User: Which surface of UPF0231 protein VV2750, from Vibrio vulnificus, does this nanobody cover?

Target: MDYEFKKNILDGHYYCHCSMDHEIVGRWVQEEIGKESTKIAQVLALIVAARSNPTEELCLNGTEISLMICGDEVTVQDNALLHSYELEAESEFELYDCESVACCGLEDFEQLIQQWQLFVRR

Starting binder: QWQLVESGGGLVQAGGSLRLSCTASGFTISEYIMGWYRQTAGNEREWVAFIATGDGTLYADSVKGRFTISRDNAKNTVYLQMNSLKPEDTAVYYCAAFDEDDIYEYHWGQGTPVTVSS

A model of the two together, with the target as the first chain:
């Protein structure tokens, strides 16, 4: 998973763009976490908890995008995906949509969060 | 030198309550992710609760609704309020501190034993 960080001086917003198949991870970072040091600290605490309890499913529900960690796998999912019951019933095709859900390794995710923390503190 | 000292453990009846304390010296707890772990004989340490530097809290499923982590920065002390105790809560409880900048570097207290009788 590759990523790029930008601060737009004109609007004051911080952007996180993740590479192919991980675009929703970047959206989650910029929209649910942002530059809030308390939210970043909570995510870091969740990572430590996941390493300590690898069989437990640990969740951080966002307003629009939610995070789950189980073992060494991190899942980021748009909350609207849970409301797509009609797609399940009417479609025989798996919908491949990296804008709605993505998975990555816990080590890669931790590195992303630590690098984001460094970026927004500067 | 860094030190974490737990206290408040003991023997309590099932359904009872106990409050653990962890006092830090050599560093300021408000700048750390503080937490509690527990360990039963023959098992690895199990995470119980964390309090992040912004006072956001996280709990293991087995203790949600029963345990509350808090801190008093003026006393440099972290607490674990344990209510509705069950025999399966019997363990040695350890305080831990994690630096946000290096979460692989962490410190443990000595542990305080808790026994919950049925």

Advisor: Mainly a helical face, where target A41, L44, A45, V48 and A49 form a hydrophobic strip bordered by charged R51, E110 and R121. All structures and outcomes here are computed, not measured. Numbering is sequential along each chain, and mutations are always the binder's. Each round is compared with the parent, the best design so far.

User: Binder E100 touches target A41, Q117 and R121; binder D99 and Y106 lack steady contacts. After D99S, E100P and Y106L, does binding go down?

Advisor: Probably, according to the prediction. The binder shifts position, with P100 hydrogen-bonding to target L60 through their backbones and L106 meeting target Q42. That rearrangement obscures individual effects.

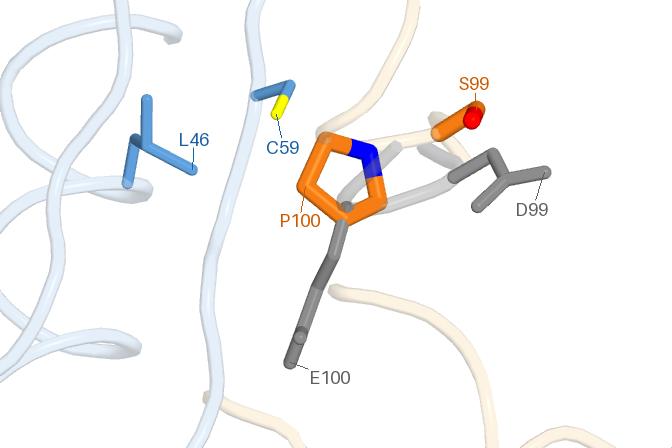
E100P and D99S near target L46 and C59, with old side chains overlaid in gray, new ones orange and target residues blue. Dashes in these pictures mark polar contacts in a single prediction; the text follows the consensus of the predictions, so the two can differ.

User: Do E31D and D55S, both outside the interface, reduce affinity when combined with E100I?

Advisor: Yes, predicted affinity falls sharply, and no reliable pose emerges. Isoleucine cannot keep the salt bridge to target R121, but the cause remains unclear.

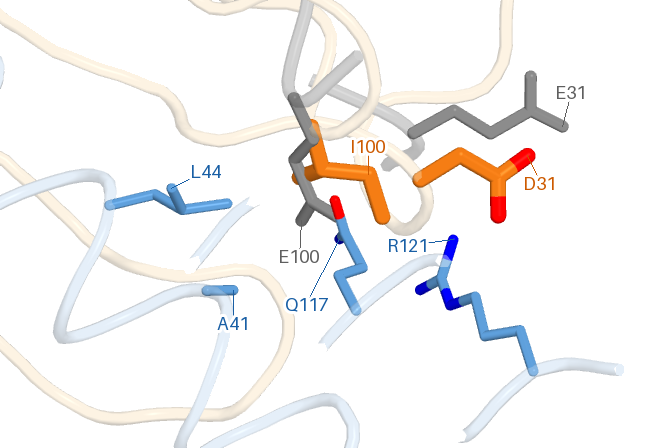
E100I and E31D, with target A41, Q117 and R121.

User: Characterise A52I, E100P and Y104R. Binder A52 touches target A41, while Y104 hydrogen-bonds to target R51 and E110.

Advisor: Greatly improved predicted binding, making this the parent. I52 covers target A41 and Q42, P100 has a backbone hydrogen bond with target Q117, and R104 forms a salt bridge with target E110, despite nearby R51. Fuller packing and charge pairing may help, though no mutation is isolated.

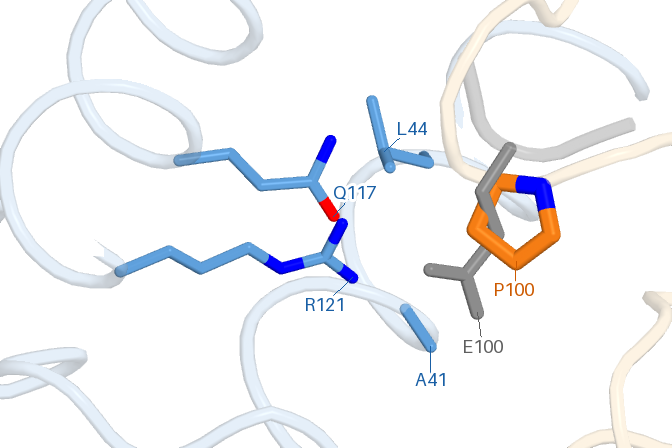
E100P with target A41, Q117 and R121.

User: Binder F50 lies over target A45, V48 and A49. Does F50I, with I52N and R104D, make the binder stick better?

Advisor: No, predicted binding is far worse. I50 keeps those partners, N52 hydrogen-bonds to target Q42, and D104 pairs with target R51 but approaches negative E110. Less hydrophobic bulk over the strip may be the cost.

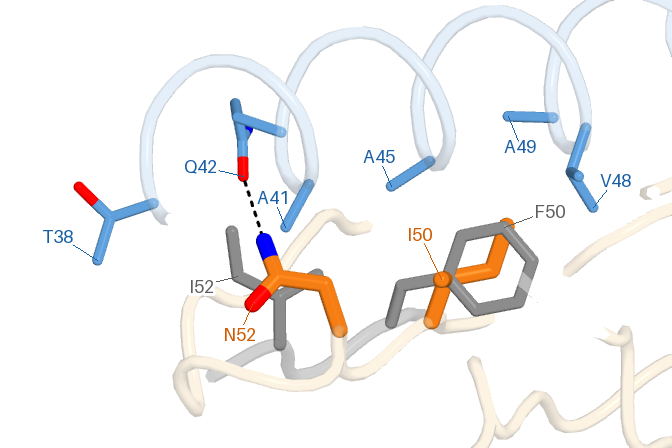
F50I and I52N with target Q42, A45 and V48.

User: After I29F, T57A and D99S, all at positions without steady contacts, does binding drop?

Advisor: No, it is predicted to stay about level, so the parent stands. The replacements also stay clear of the target, which likely explains it.

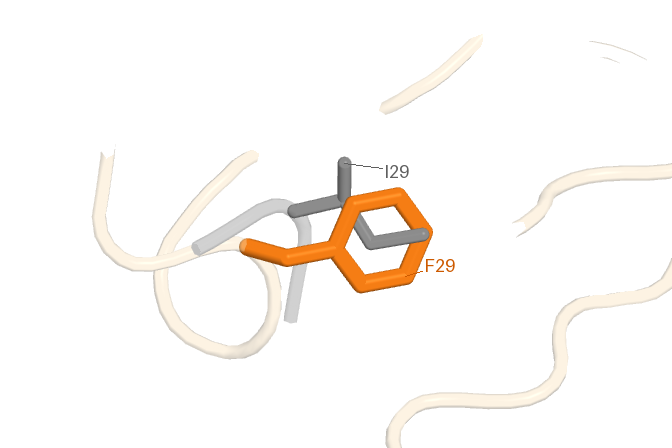
I29F, with no target residue close enough to draw.

User: Binder I33 touches target L44 and A45; binder I29 and G56 have no steady partners. Do I29F, I33V and G56V reduce affinity?

Advisor: No, they raise predicted affinity and are carried forward. V33 only grazes target A45 and F29 remains free, but V56 reaches target Q42. Binder I52 and F98 gain target A45, and binder T53 hydrogen-bonds to target T38, suggesting that the CDR2 loop fits more closely.

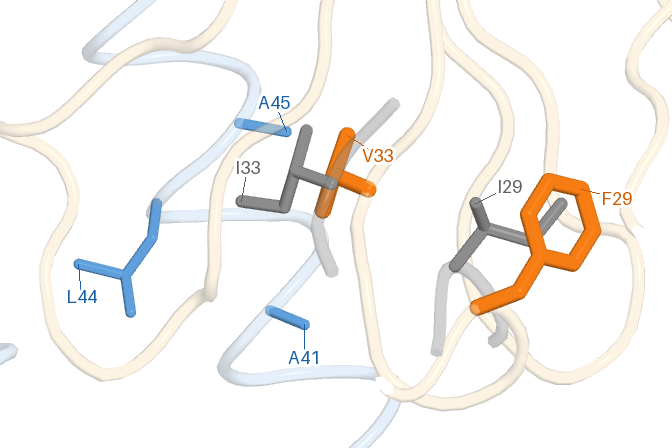
I33V and I29F, with target A41, L44 and A45.

User: Characterise Y32H, at a noncontacting position, with V33I and V56N, where the valines meet target A45 and Q42.

Advisor: Essentially unchanged predicted binding. I33 rests against target A41 and A45, and N56 retains target Q42, while binder T53 loses its hydrogen bond. Gains and losses may cancel.

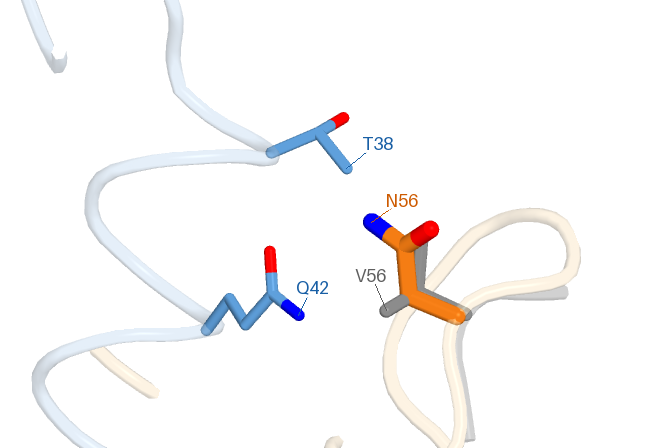
V56N with target T38 and Q42.

User: Binder F50 covers the strip, L58 touches target A45 and L46, and R104 pairs with target E110. Do F50L, L58F and R104N improve binding?

Advisor: No, predicted binding is much worse. Without a dependable pose, contacts cannot explain why.

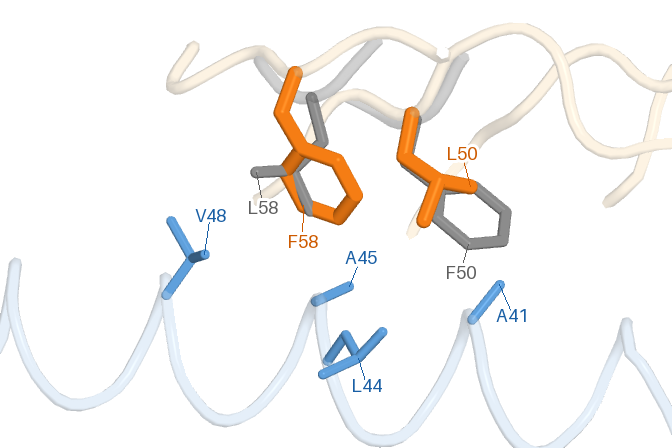
L58F and F50L, old binder overlaid, with target A41, L44, A45 and V48.

User: Binder V33, T53 and P100 meet target A45, T38 and A41, respectively. After V33F, T53Q and P100D, does binding go down?

Advisor: Yes, slightly, in the prediction. F33 covers target A45 and V48, Q53 bonds to the backbone of target S37, and D100 pairs with target R121. However, binder I52, L58 and F98 lose target A45, perhaps crowded out by the new ring.

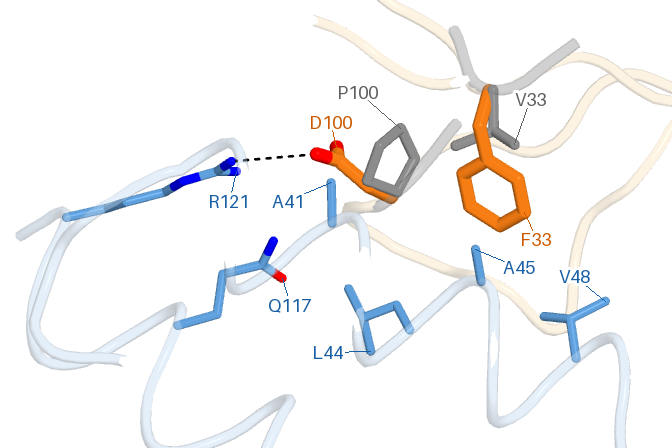
P100D and V33F with target A45, V48, Q117 and R121.

User: Binder Y106 now touches target V48, while binder T28 and T57 lack partners. Do T28I, T57A and Y106L reduce affinity?

Advisor: No, predicted affinity rises slightly, giving a new parent. L106 keeps target V48, binder I28 and A57 remain free, and binder L58 gains target Q42. Leucine plausibly suits its hydrophobic neighbour, though credit cannot be divided.

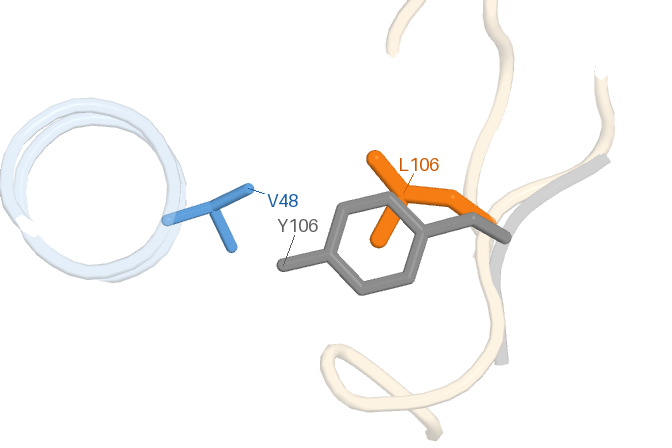
Y106L with target V48.

User: Binder P100 touches target A41, I103 spans target L44, V48 and E110, and R104 meets target R51 and E110. Do P100A, I103N and R104Y strengthen binding?

Advisor: No, they weaken predicted binding. A100 keeps target A41, but N103 disengages and Y104 turns toward target L44, Q114 and Q117. Losing the isoleucine's hydrophobic cover may matter.

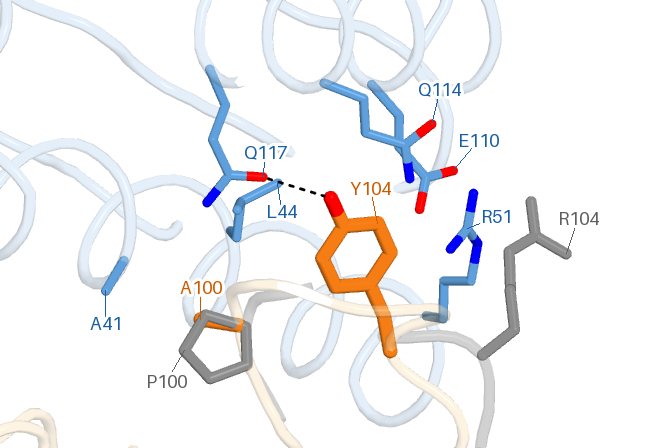
R104Y and P100A with target A41, L44, Q114 and Q117.

User: Binder F98 sits against target A45 and V48. After F98I, P100N and R104Y, does binding fall?

Advisor: Yes, modelled binding falls. I98 keeps both partners, N100 only brushes target Q117, and Y104 hydrogen-bonds to target E110. Binder I52 loses target A45 and binder D101 loses its bond to target Q117, suggesting a looser fit.

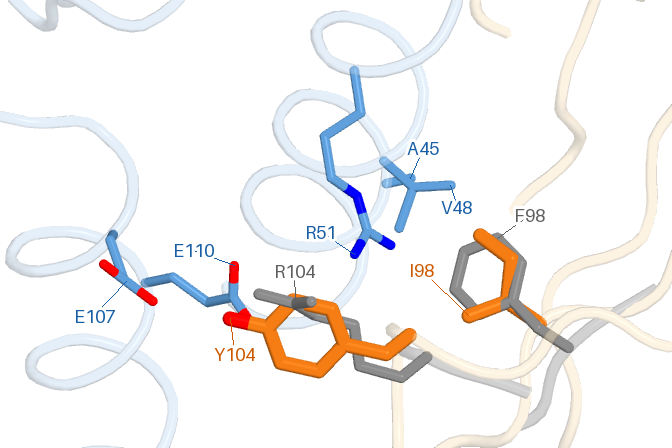
R104Y and F98I with target A45, V48, R51 and E110.

User: Binder D101 bonds to target Q117 and R121. Does D101E, with R104K and L106E, reduce affinity?

Advisor: Yes, predicted affinity drops steeply, leaving no trustworthy pose. Placing a charge beside target V48 could be costly, but that is conjecture.

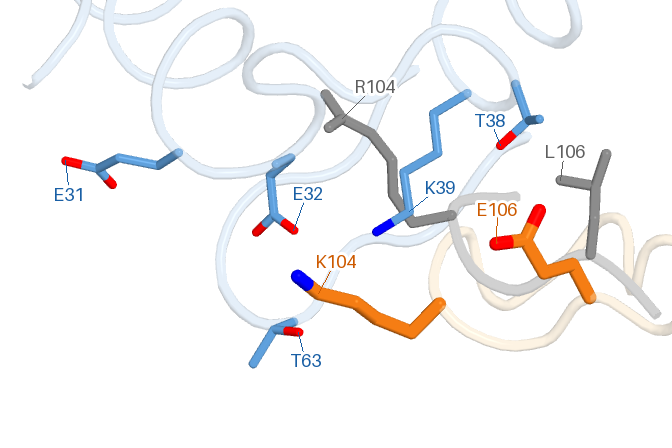
R104K and L106E, old binder overlaid, with target E31, E32 and K39.

User: Characterise V33I, G54E and R104Y. Binder V33 grazes target A45, G54 is free, and R104 pairs with target E110.

Advisor: Roughly unchanged predicted binding. I33 adds target A41, E54 stays free, and Y104 hydrogen-bonds to target E110 and Q114, possibly compensating for the lost salt bridge.

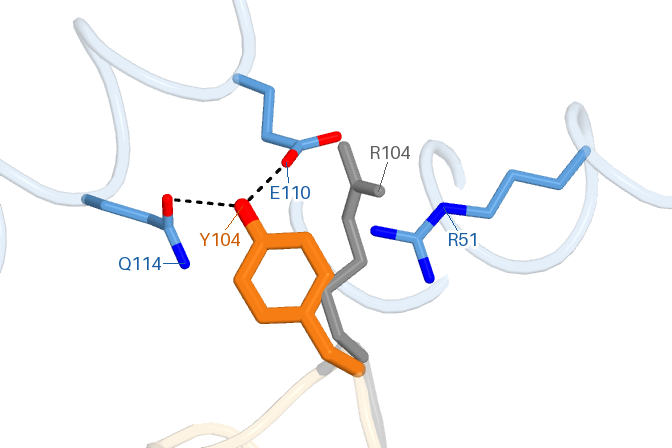
R104Y with target R51, E110 and Q114.

User: Binder F50 and L106 both touch target V48. Do F50I, R104Q and L106F make the binder stick better?

Advisor: No, it is predicted to bind far worse. Q104 bonds to target E110 and F106 keeps target V48, but I50 only skims target A45 and A49, and binder F98 loses target V48. The centre may be underfilled.

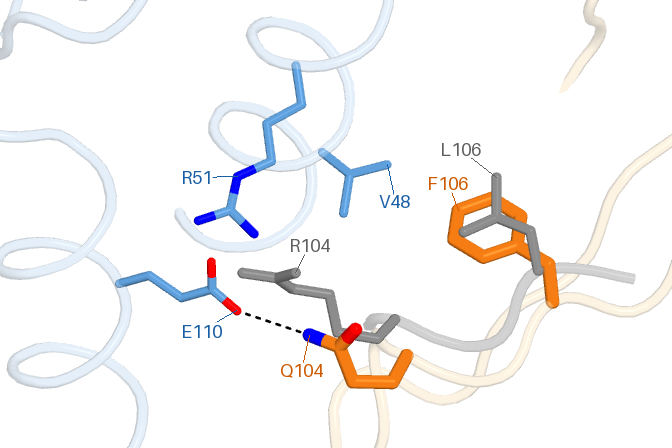
R104Q and L106F with target V48, R51 and E110.

User: After P100S, I103E and R104W, replacing residues against target A41, L44 and E110, does binding go down?

Advisor: Yes, computed binding declines. S100 retains target A41, E103 has no steady partner, and W104 moves to target Q114 and Q117. As with asparagine, a polar residue at binder position 103 seems unsuited to the strip.

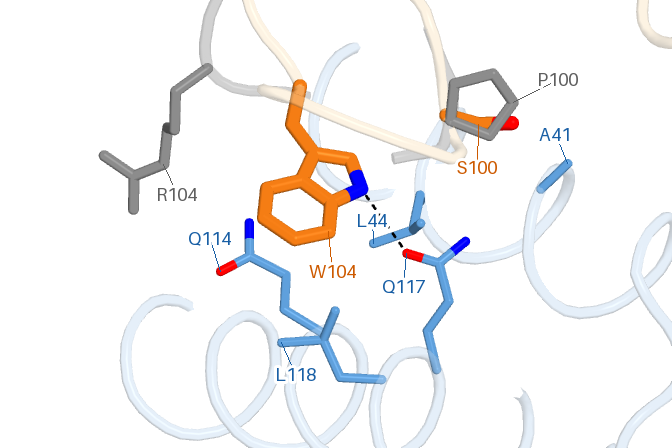
R104W and P100S, old binder overlaid, with target A41, Q114 and Q117.

User: Binder L58 touches target Q42 and L46. Does L58P, with I103M and R104E, reduce affinity?

Advisor: No, predicted affinity stays about the same. P58 keeps target L46, M103 keeps target L44, and E104 disengages. The salt bridge to target E110 thus appears dispensable here.

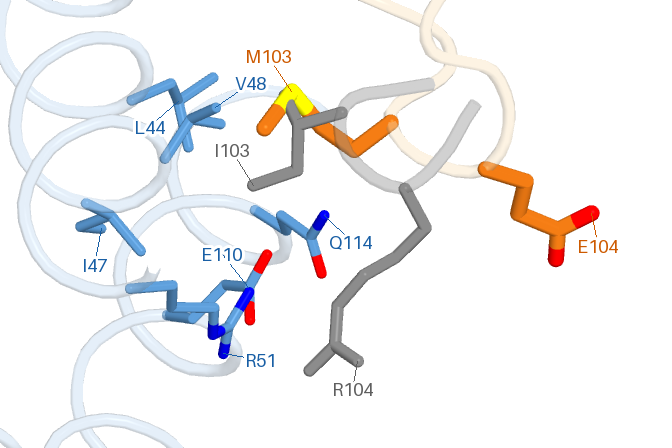
I103M and R104E with target L44, V48, R51 and E110.

User: Characterise L58F, D101H and L106Y, where the old residues contact target L46, R121 and V48, respectively.

Advisor: Severely impaired predicted binding, with no credible pose. Removing the acid facing target R121 may contribute, as may extra bulk at binder position 58.

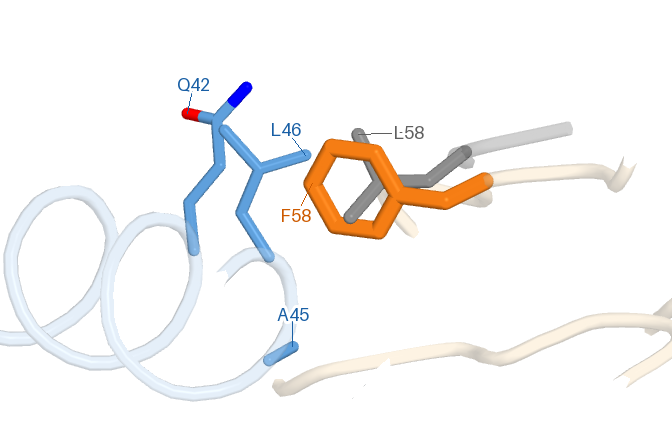
L58F with target Q42, A45 and L46.

User: Binder V56 rests on target Q42. Does V56Y, with D101P and L106W, improve binding?

Advisor: No, predicted binding is far weaker. Y56 reaches target Q42 and L60, and W106 keeps target V48. P101 touches target R121 but lacks the aspartate's salt bridge and hydrogen bond, a plausible cost.

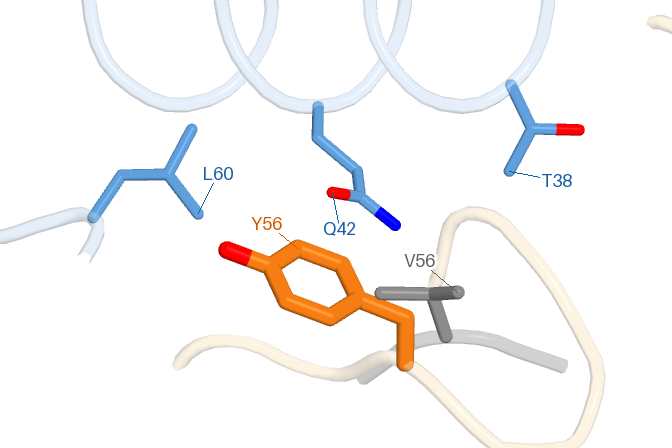
V56Y with target T38, Q42 and L60.

User: Which design comes out best, and what does this target want?

Advisor: The parent from round ten, predicted to bind far better than the start, carries T28I, I29F, I33V, A52I, G56V, T57A, E100P, Y104R and Y106L.

Its sequence: QWQLVESGGGLVQAGGSLRLSCTASGFIFSEYVMGWYRQTAGNEREWVAFIITGDVALYADSVKGRFTISRDNAKNTVYLQMNSLKPEDTAVYYCAAFDPDDIRELHWGQGTPVTVSS

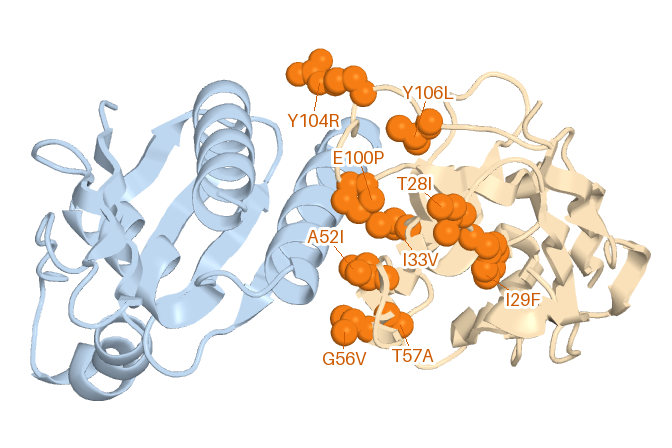
The final complex, target pale blue and binder pale orange, with side chains changed from the start as orange spheres.

The predictions favor hydrophobic cover over the target's alanine-rich helix, whose small side chains leave room for larger partners. That means aromatic binder F50 and F98 at the centre, surrounded by I52, L58, I103 and L106. Binder W47 covers target A49 and N53, though no round tests it.

At the rim, they favor binder D101 facing target Q117 and R121. Every replacement, even glutamate, accompanies a large predicted loss, although always alongside a mutation of binder L106. Binder position 104 is more permissive, accepting arginine, tyrosine or glutamate in suitable combinations.

The predictions argue against shrinking binder F50 or F98, putting phenylalanine at 58, or making 103 polar. Since these mutations always come with others, each warning remains an inference.